# Exploring a nanobody interface with ribonuclease VapC

The target is ribonuclease VapC from Pseudomonadota.

Target sequence: MRYMLDTNICIYLIKNDPAHVAKKFAHLNYGDAVISVITLAELRFGAFISKYREQEEQAILGLLEDIPVLSFDETITFSYAKLRAAIPDRRKDALDRLIAAHAVAADCILVTNNEADFKDYPNLTWENWVSGC

Starting nanobody, numbered sequentially along the chain: QVKLEESGGGLVQAGGSLRLSCAASGRTYSIYATGWFRQTPGKERELVAAIKLIGGRTHYADSVKGRFTISRDNAKSTVYLQMNSLKPEDTAVYYCAARDNSSEYLYWGPGTQVTVSS

The two are predicted to dock like this:
């Protein structure tokens, strides 16, 4: 069983707040939790525009010591098409849809604190590590 | 750049407990992991326990598993080593050390003596 962490969960790990997210993560073996390269792109953009850029870039490097990054390749586009076709609400965040498709294609449980954004995607399994303690 | 200061060492009877503290100052955002090492005269320093400051993952030497616990308080930039069920062979100078994203521990405290008597 493998988890894919969304961007906000990664930020909670970096800040160690809430602490129980870090506790759940700490019990995992290396490779049990991954991130999409889409999530890494979002983290790097946030750091790039931050007035604390050096600190935030260092934090991302520290996160990546324990969390492998999964590439988004063309095979994932089939999962994306199915998820987008199944959800008629065009207001869904395009990056969230890509991450959801990646989690489905990689057979991962998506970890998020925003389950309302993801609950309607078909074949997506998710957990909320913030509220589900 | 990063300065480390240990505290909490001393003399304790076998079976007793001590808690070591390692306070970090300076560019603490560059620290990826903090470790406790120990050294007896004539031997090389050995890693006892380490904690990654993001995610909180820990590592322990086999000789201390189940007896020692490493933890952190990121708000205070402090790492702790709780040492329980102490044995005379735990007697050593204990050093706090930190590394950045390299695998080398480059920042070291001055060390604190822990002595466990029979």
């Amino acid at each position: 069983m493998r988890y894919m962490l969304d961007t906000n969960i990664c930020i909670y790990l970096i800040k160690n707040d809430p602490a129980h997210v870090a506790k759940k993560f700490a019990h995992l073996n290396y490779g049990d939790a991954v991130i999409s390269v889409i999530t890494l792109a979002e983290l790097r953009f946030g750091a790039f525009i931050s007035k604390y850029r050096e600190q935030e870039e260092q934090a991302i490097l520290g996160l990546l010591e324990d969390i492998p990054v999964l590439s988004f390749d063309e095979t994932i586009t089939f999962s994306y098409a199915k998820l987008r076709a199944a959800i008629p609400d065009r207001r869904k965040d395009a990056l969230d849809r890509l991450i959801a498709a990646h989690a489905v294609a990689a057979d991962c449980i998506l970890v998020t604190n925003n389950e309302a954004d993801f609950k309607d995607y078909p074949n997506l399994t998710w957990e909320n590590w913030v509220s589900g303690c | 750049q990063v300065k480390l200061e240990e505290s909490g060492g001393g003399l304790v009877q076998a079976g007793g407990s001590l808690r070591l503290s390692c306070a970090a100052s300076g560019r603490t955002y560059s620290i990826y992991a903090t470790g406790w090492f120990r050294q007896t005269p004539g031997k090389e320093r050995e890693l006892v326990a380490a904690i990654k400051l993001i995610g909180g993952r820990t590592h322990y030497a086999d000789s201390v598993k189940g007896r020692f616990t490493i933890s952190r308080d990121n708000a205070k930039s402090t790492v702790y080593l709780q040492m329980n069920s102490l044995k005379p062979e735990d007697t050593a100078v204990y050093y706090c050390a930190a590394r950045d994203n390299s695998s080398e521990y480059l920042y070291w405290g001055p060390g604190t003596q822990v002595t466990v008597s029979s």

All structures here are models of the target and binder together, and all binding outcomes are predictions drawn from them, not measurements.

## 1. Y32K

The mutation Y32K, in the binder's CDR1, is computed to be unfavorable. It replaces an aromatic ring with a flexible, positively charged chain. Neither design has a reliable pose, so contacts cannot explain the result, and the starting design remains the reference.

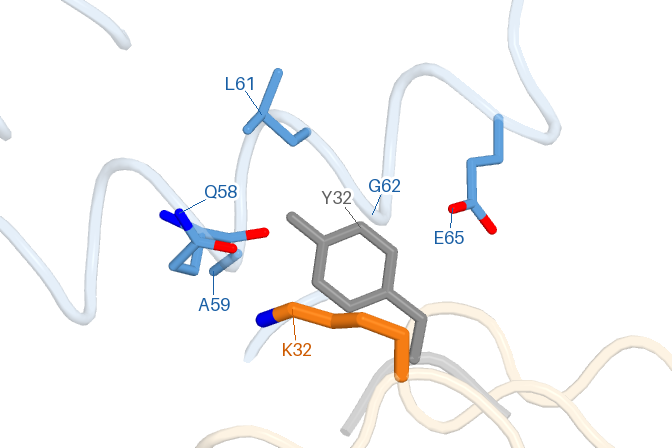
Binder mutation Y32K with target Q58, A59, L61, G62 and E65; close-ups show the old side chain in gray, the new one in orange and target residues in blue. Throughout, dashed lines are the polar contacts of just the one model drawn; the text follows the consensus of the predictions, so the two can differ.

## 2. N101Y

In CDR3, N101Y is computed to be unfavorable and is dropped. A small amide becomes a bulky ring, but with the binder's placement still uncertain, no particular contact can be blamed.

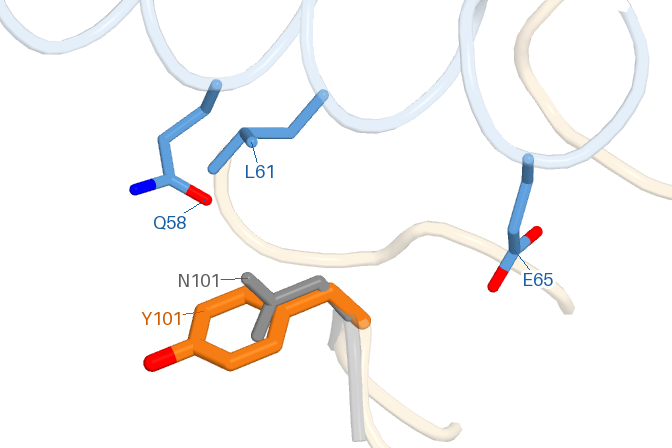
Binder mutation N101Y with target Q58, L61 and E65.

## 3. L53S

The CDR2 mutation L53S is computed to be favorable, and this variant becomes the reference. The binder now adopts a credible pose, although its S53 makes no consistent contact with the target. A small polar residue may help indirectly, by letting the loop settle.

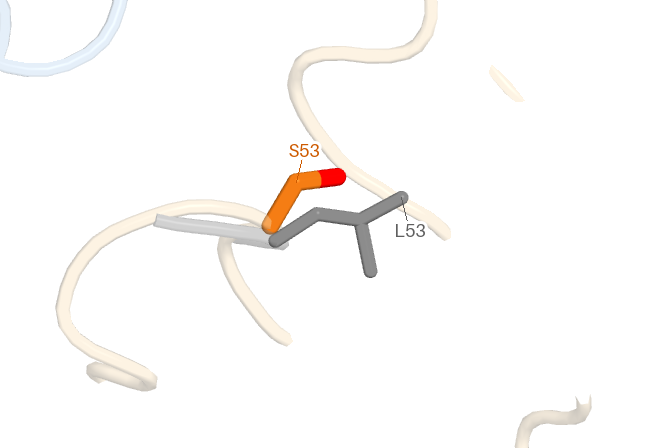
Binder mutation L53S, with no target residue near enough to draw.

## 4. I54W and L106S

Together, I54W in CDR2 and L106S in CDR3 are computed to be favorable, and both carry forward. Binder I54 rests against target I14, A59, G62 and L63. The broader tryptophan keeps I14, A59 and G62 while exchanging L63 for Q58, plausibly covering this largely nonpolar helical surface well. Binder position 106 has no lasting target contact before or after.

Nearby, new hydrogen bonds join binder K52 to the target G62 backbone, the binder S53 backbone to target N16, and the backbones of binder G55 and target L13. Binder Y32 loses its bond to the target Q58 backbone. The tryptophan is the likelier contributor, but neither mutation is tested alone.

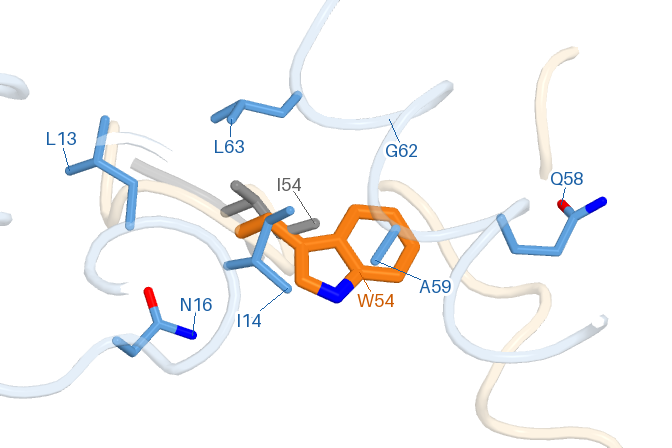
Binder mutation I54W with target L13, I14, N16, Q58, A59, G62 and L63.

## 5. Y32Q and N101H

Pairing Y32Q with N101H gives a variant computed to be unfavorable, so the reference stands. Binder Y32 hydrogen-bonds to target Q58 and lies against Q58, L61, G62 and E65. Glutamine keeps the bond and adds others to the Q58 and G62 backbones, but gives up the ring's packing. Binder N101 only grazes target E65, whereas histidine leans on L61.

In CDR2, the S53 and G55 backbones lose their bonds to target N16, and G55 also lets go of L13. These losses may outweigh the local gains.

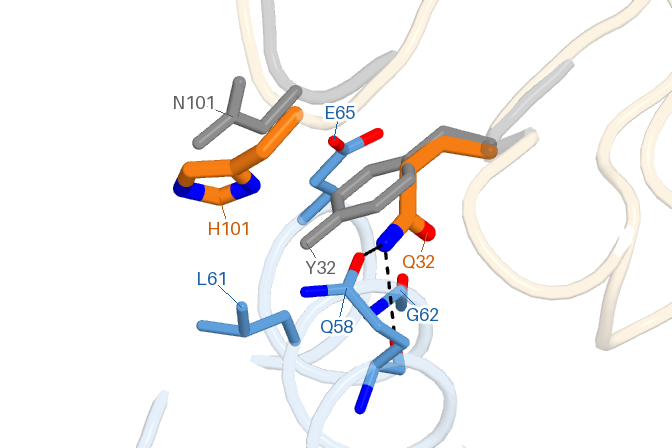
Binder mutations Y32Q and N101H with target Q58, L61, G62 and E65.

## 6. R27K and R99Y

R27K in CDR1 and R99Y in CDR3 are computed to be strongly unfavorable as a pair, and are discarded. The variant has no dependable pose. In the reference, binder R27 only brushes target E54, while R99 forms a salt bridge with target E65. Lysine preserves the charge and tyrosine does not, making R99Y the more likely cause, though it is not isolated.

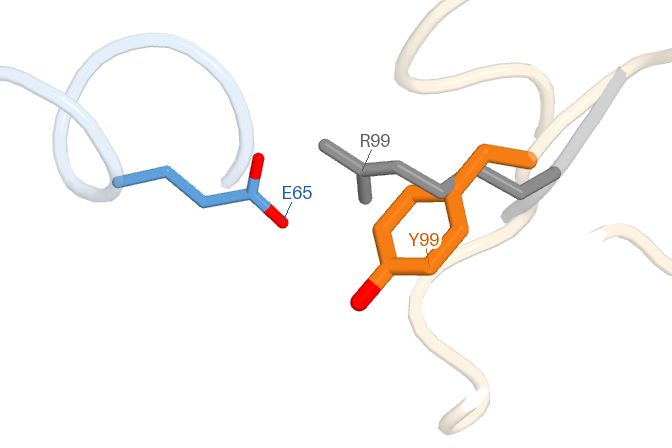
Binder mutation R99Y with target E65, the variant overlaid on the reference pose.

## 7. Y29V and R57H

Combining Y29V in CDR1 with R57H in CDR2 is computed to be highly unfavorable, and neither is kept. Binder Y29 hydrogen-bonds to target E54 and packs against E54 and Q55. Binder R57 stretches across target F25, A26 and D66 and bonds to the L28 backbone. Both replacements are shorter, and valine has no hydroxyl, so either could explain why the pose becomes uncertain.

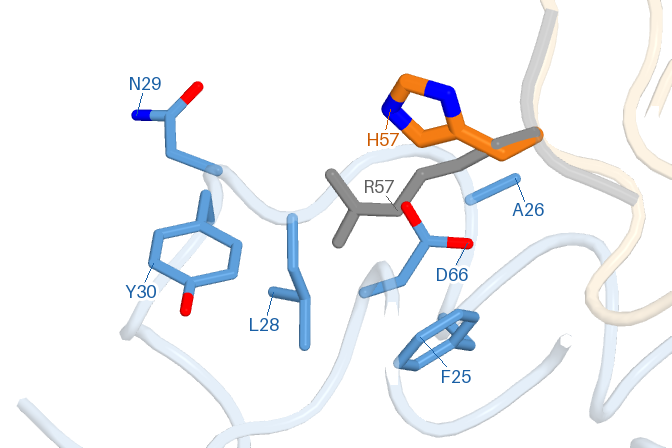
Binder mutation R57H with target F25, A26, L28, N29, Y30 and D66, the variant overlaid on the reference pose.

## 8. G55N

On its own, G55N in CDR2 is computed to be very unfavorable and is set aside. The backbone of binder G55 hydrogen-bonds to the target L13 backbone and to N16. With asparagine, no reliable pose remains. Such a close approach probably depends on glycine's lack of a side chain or its unusual backbone freedom.

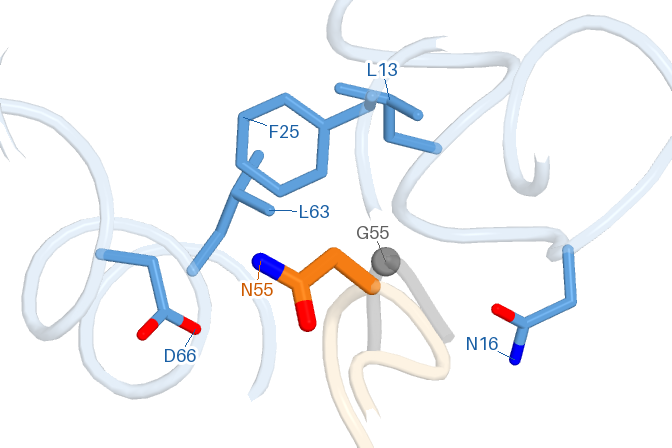
Binder mutation G55N with target L13, N16, F25, L63 and D66, the variant overlaid on the reference pose.

## 9. S53E

S53E is computed to be markedly unfavorable, so serine stays. Binder S53 bonds to target N16 through its backbone, which glutamate could also do in principle, yet the variant loses its defined pose. Since leucine also fares worse than serine, the loop may need a small residue here.

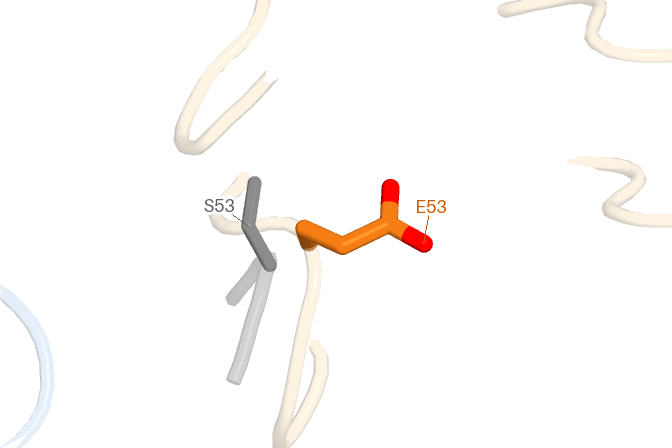
Binder mutation S53E, with no target residue within drawing range.

## 10. G55S and R99H

The variant carrying G55S and R99H is computed to be strongly unfavorable and is not retained. No trustworthy pose emerges. Serine adds a side chain where the binder backbone meets target L13 and N16, while the shorter, mostly neutral histidine is a poor substitute in the salt bridge to target E65. Either change could be responsible.

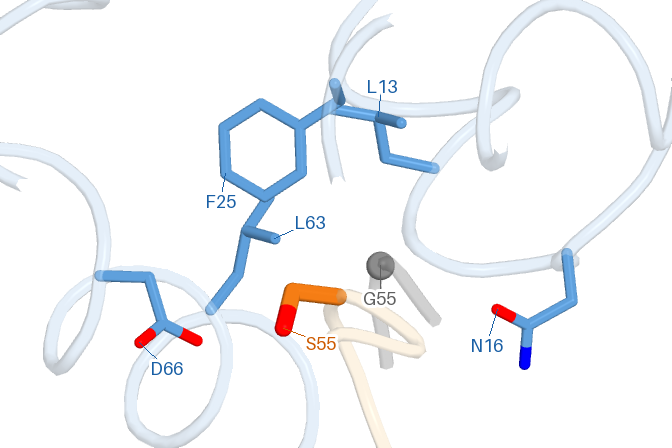
Binder mutation G55S with target L13, N16, F25, L63 and D66, the variant overlaid on the reference pose.

## 11. Y32H and S103K

With Y32H in CDR1 and S103K in CDR3, the change is computed to be favorable, and both enter the reference. Like tyrosine, binder H32 bonds to target Q58 and packs against L61 and G62. It no longer packs against Q58 or E65, but gains a hydrogen bond to E65. A compact polar ring seems to suit this mixed surface.

Binder position 103 makes no persistent target contact with either residue, and binder N74 loses its packing against target N16. Histidine offers the clearer explanation, but the gain belongs to the pair.

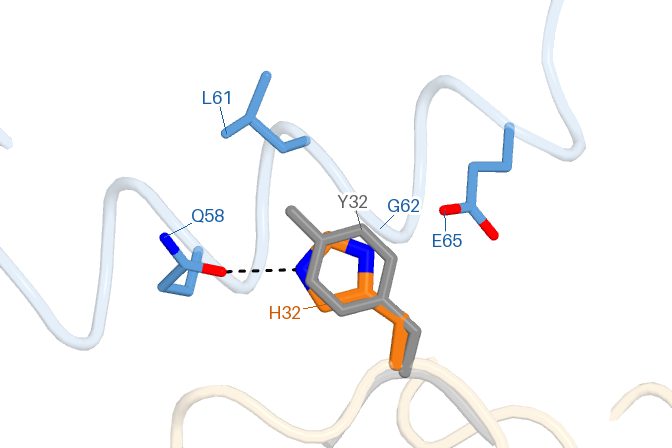
Binder mutation Y32H with target Q58, L61, G62 and E65.

## 12. H32V

Next comes H32V, which is computed to be highly unfavorable; the reference keeps histidine. Valine's side chain cannot hydrogen-bond to target Q58 or E65, and it has no flat face to lay against L61 and G62. This may be why the binder no longer finds a convincing pose.

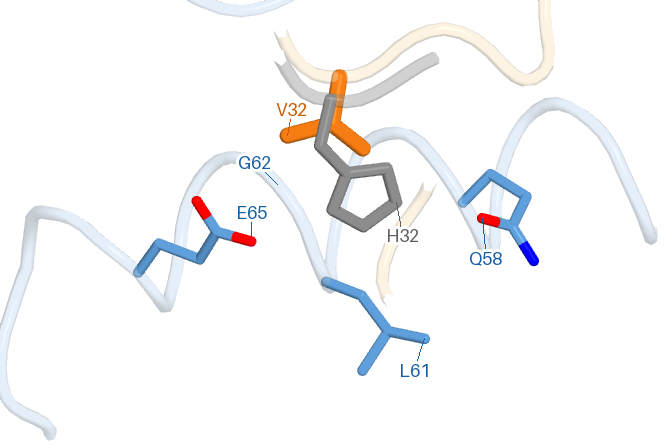
Binder mutation H32V with target Q58, L61, G62 and E65.

## 13. K52N

In CDR2, K52N is computed to be strongly unfavorable and goes no further. Binder K52 forms salt bridges with target E65 and D66 and bonds to the G62 backbone. Asparagine manages only a hydrogen bond to D66, and binder R57 loses its packing against target A26. This acidic patch appears to need lysine's reach and positive charge.

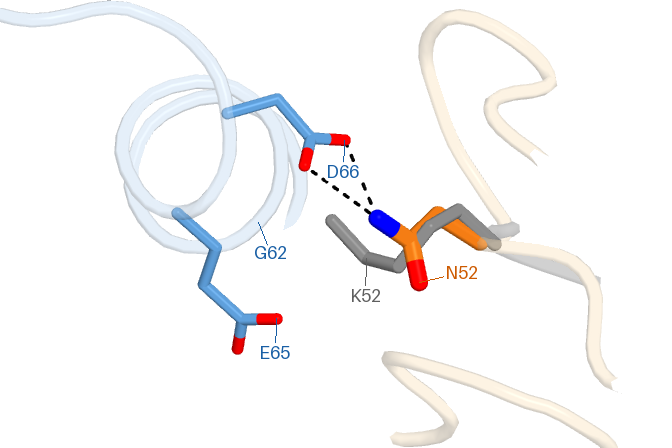
Binder mutation K52N with target G62, E65 and D66.

## 14. Y29D

The single mutation Y29D is computed to be very unfavorable and is dropped. Tyrosine's bond to target E54 and its packing against E54 and Q55 vanish, leaving aspartate without a stable partner. The pose shifts, and binder R27 loses the salt bridge it makes with E54 in this reference. Losing the ring probably hurts, and repulsion from E54 may add to the cost.

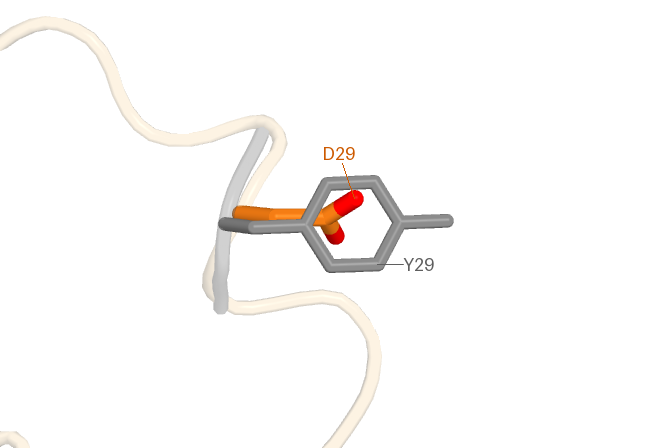
Binder mutation Y29D, with the old binder overlaid on the new pose and no target residue near enough to draw.

## 15. N101P

Placing proline in CDR3 through N101P is computed to be unfavorable, so asparagine remains. Binder N101 makes only glancing contact with target L61 and E65, while proline packs against L61. That added contact does not explain the result, although proline's rigid backbone might strain the loop.

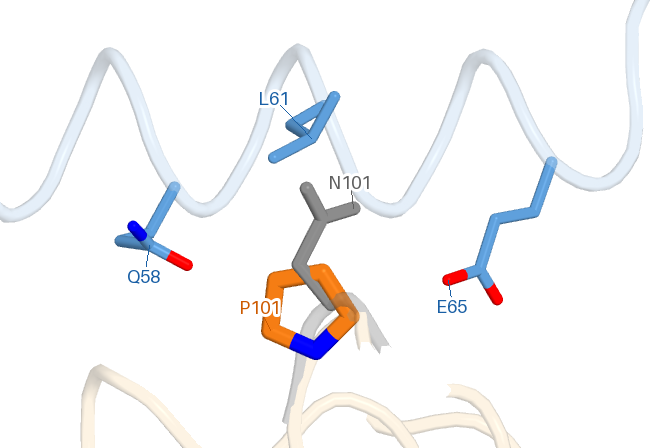
Binder mutation N101P with target Q58, L61 and E65.

## 16. Y29P and R99V

Taken together, Y29P and R99V are computed to be severely unfavorable, and the reference is unchanged. The pose can no longer be trusted. Proline removes the ring and hydroxyl that engage target E54 and Q55, and valine removes the charge paired with target E65. Their separate costs are unknown.

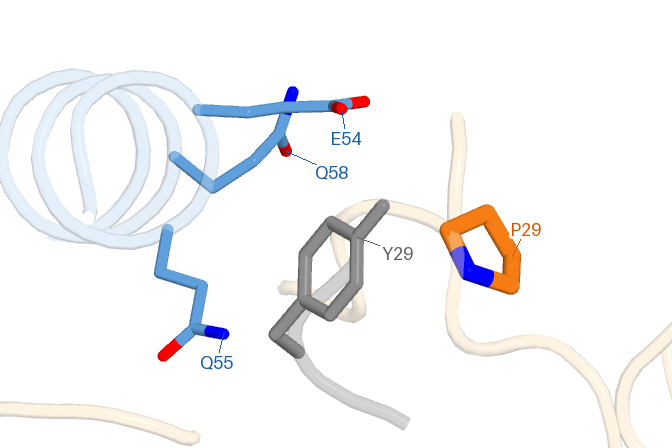
Binder mutation Y29P with target E54, Q55 and Q58, the variant overlaid on the reference pose.

## 17. H32K

H32K is computed to be strongly unfavorable and is discarded. Lysine might seem a natural partner for target E65, yet the variant has no well-defined pose. Histidine bonds to Q58 and E65 while packing against L61 and G62. The results with lysine, valine and glutamine all suggest that binder position 32 benefits from a ring.

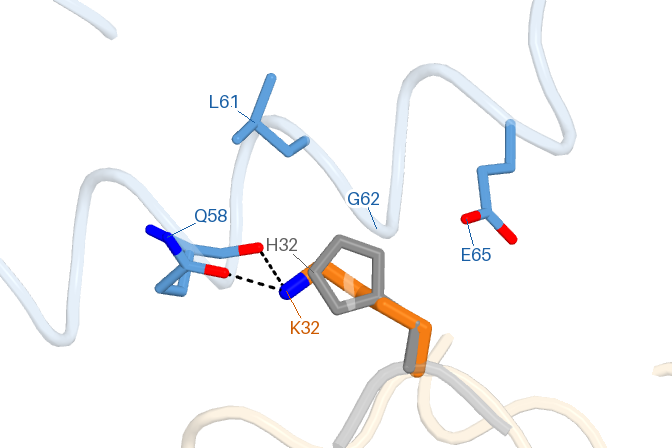
Binder mutation H32K with target Q58, L61, G62 and E65.

## 18. R27Y and G56N

R27Y in CDR1 with G56N in CDR2 is computed to be unfavorable, and neither carries forward. Tyrosine gives up binder R27's salt bridge with target E54 and finds no regular contact. Binder G56 skims target A26, and asparagine adds only a faint touch on N16. The lost charge pair is a plausible cause, though the mutations are not separated.

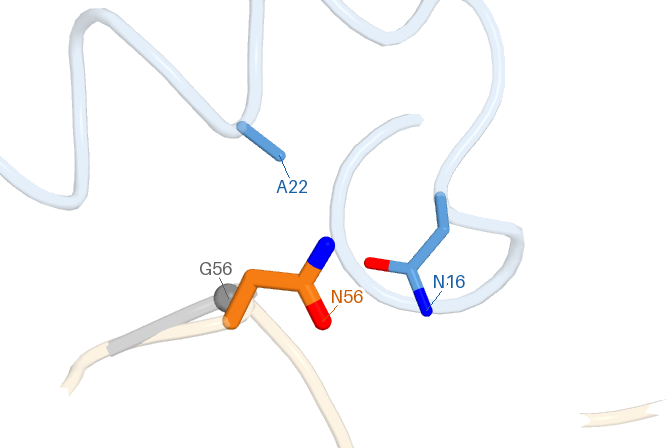
Binder mutation G56N with target N16 and A22.

## The resulting design

The best design is variant 11, carrying Y32H, L53S, I54W, S103K and L106S. It is computed to be far more favorable than the start, and its interface is modeled with confidence.

Final sequence: QVKLEESGGGLVQAGGSLRLSCAASGRTYSIHATGWFRQTPGKERELVAAIKSWGGRTHYADSVKGRFTISRDNAKSTVYLQMNSLKPEDTAVYYCAARDNSKEYSYWGPGTQVTVSS

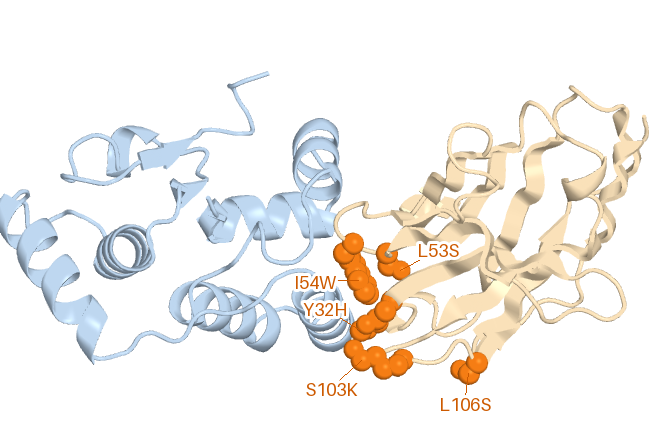
The whole final complex, with the target in pale blue, the binder in pale orange and side chains that differ from the start as orange spheres.

## What this target wants from a binder

The predictions favor long, positively charged side chains facing the target's acidic residues: binder K52 at target E65 and D66, R99 at E65, and R27 at E54. Binder R57 extends the interface across target F25, A26 and D66 to the L28 backbone. Of these positions, only 52 is tested alone.

They also favor rings along the target's helices. Binder Y29 packs and hydrogen-bonds at target E54, H32 combines bonds to Q58 and E65 with packing on L61 and G62, and W54 covers I14, Q58, A59 and G62. Around that tryptophan, small residues are preferred: serine at binder 53, and glycine at 55, where the backbone meets target L13.

The models argue against removing those charges, replacing the rings at binder 29 or 32 with non-aromatic residues, or enlarging 53 or 55. They also favor leaving N101 alone, since extra packing against target L61 brings no predicted gain.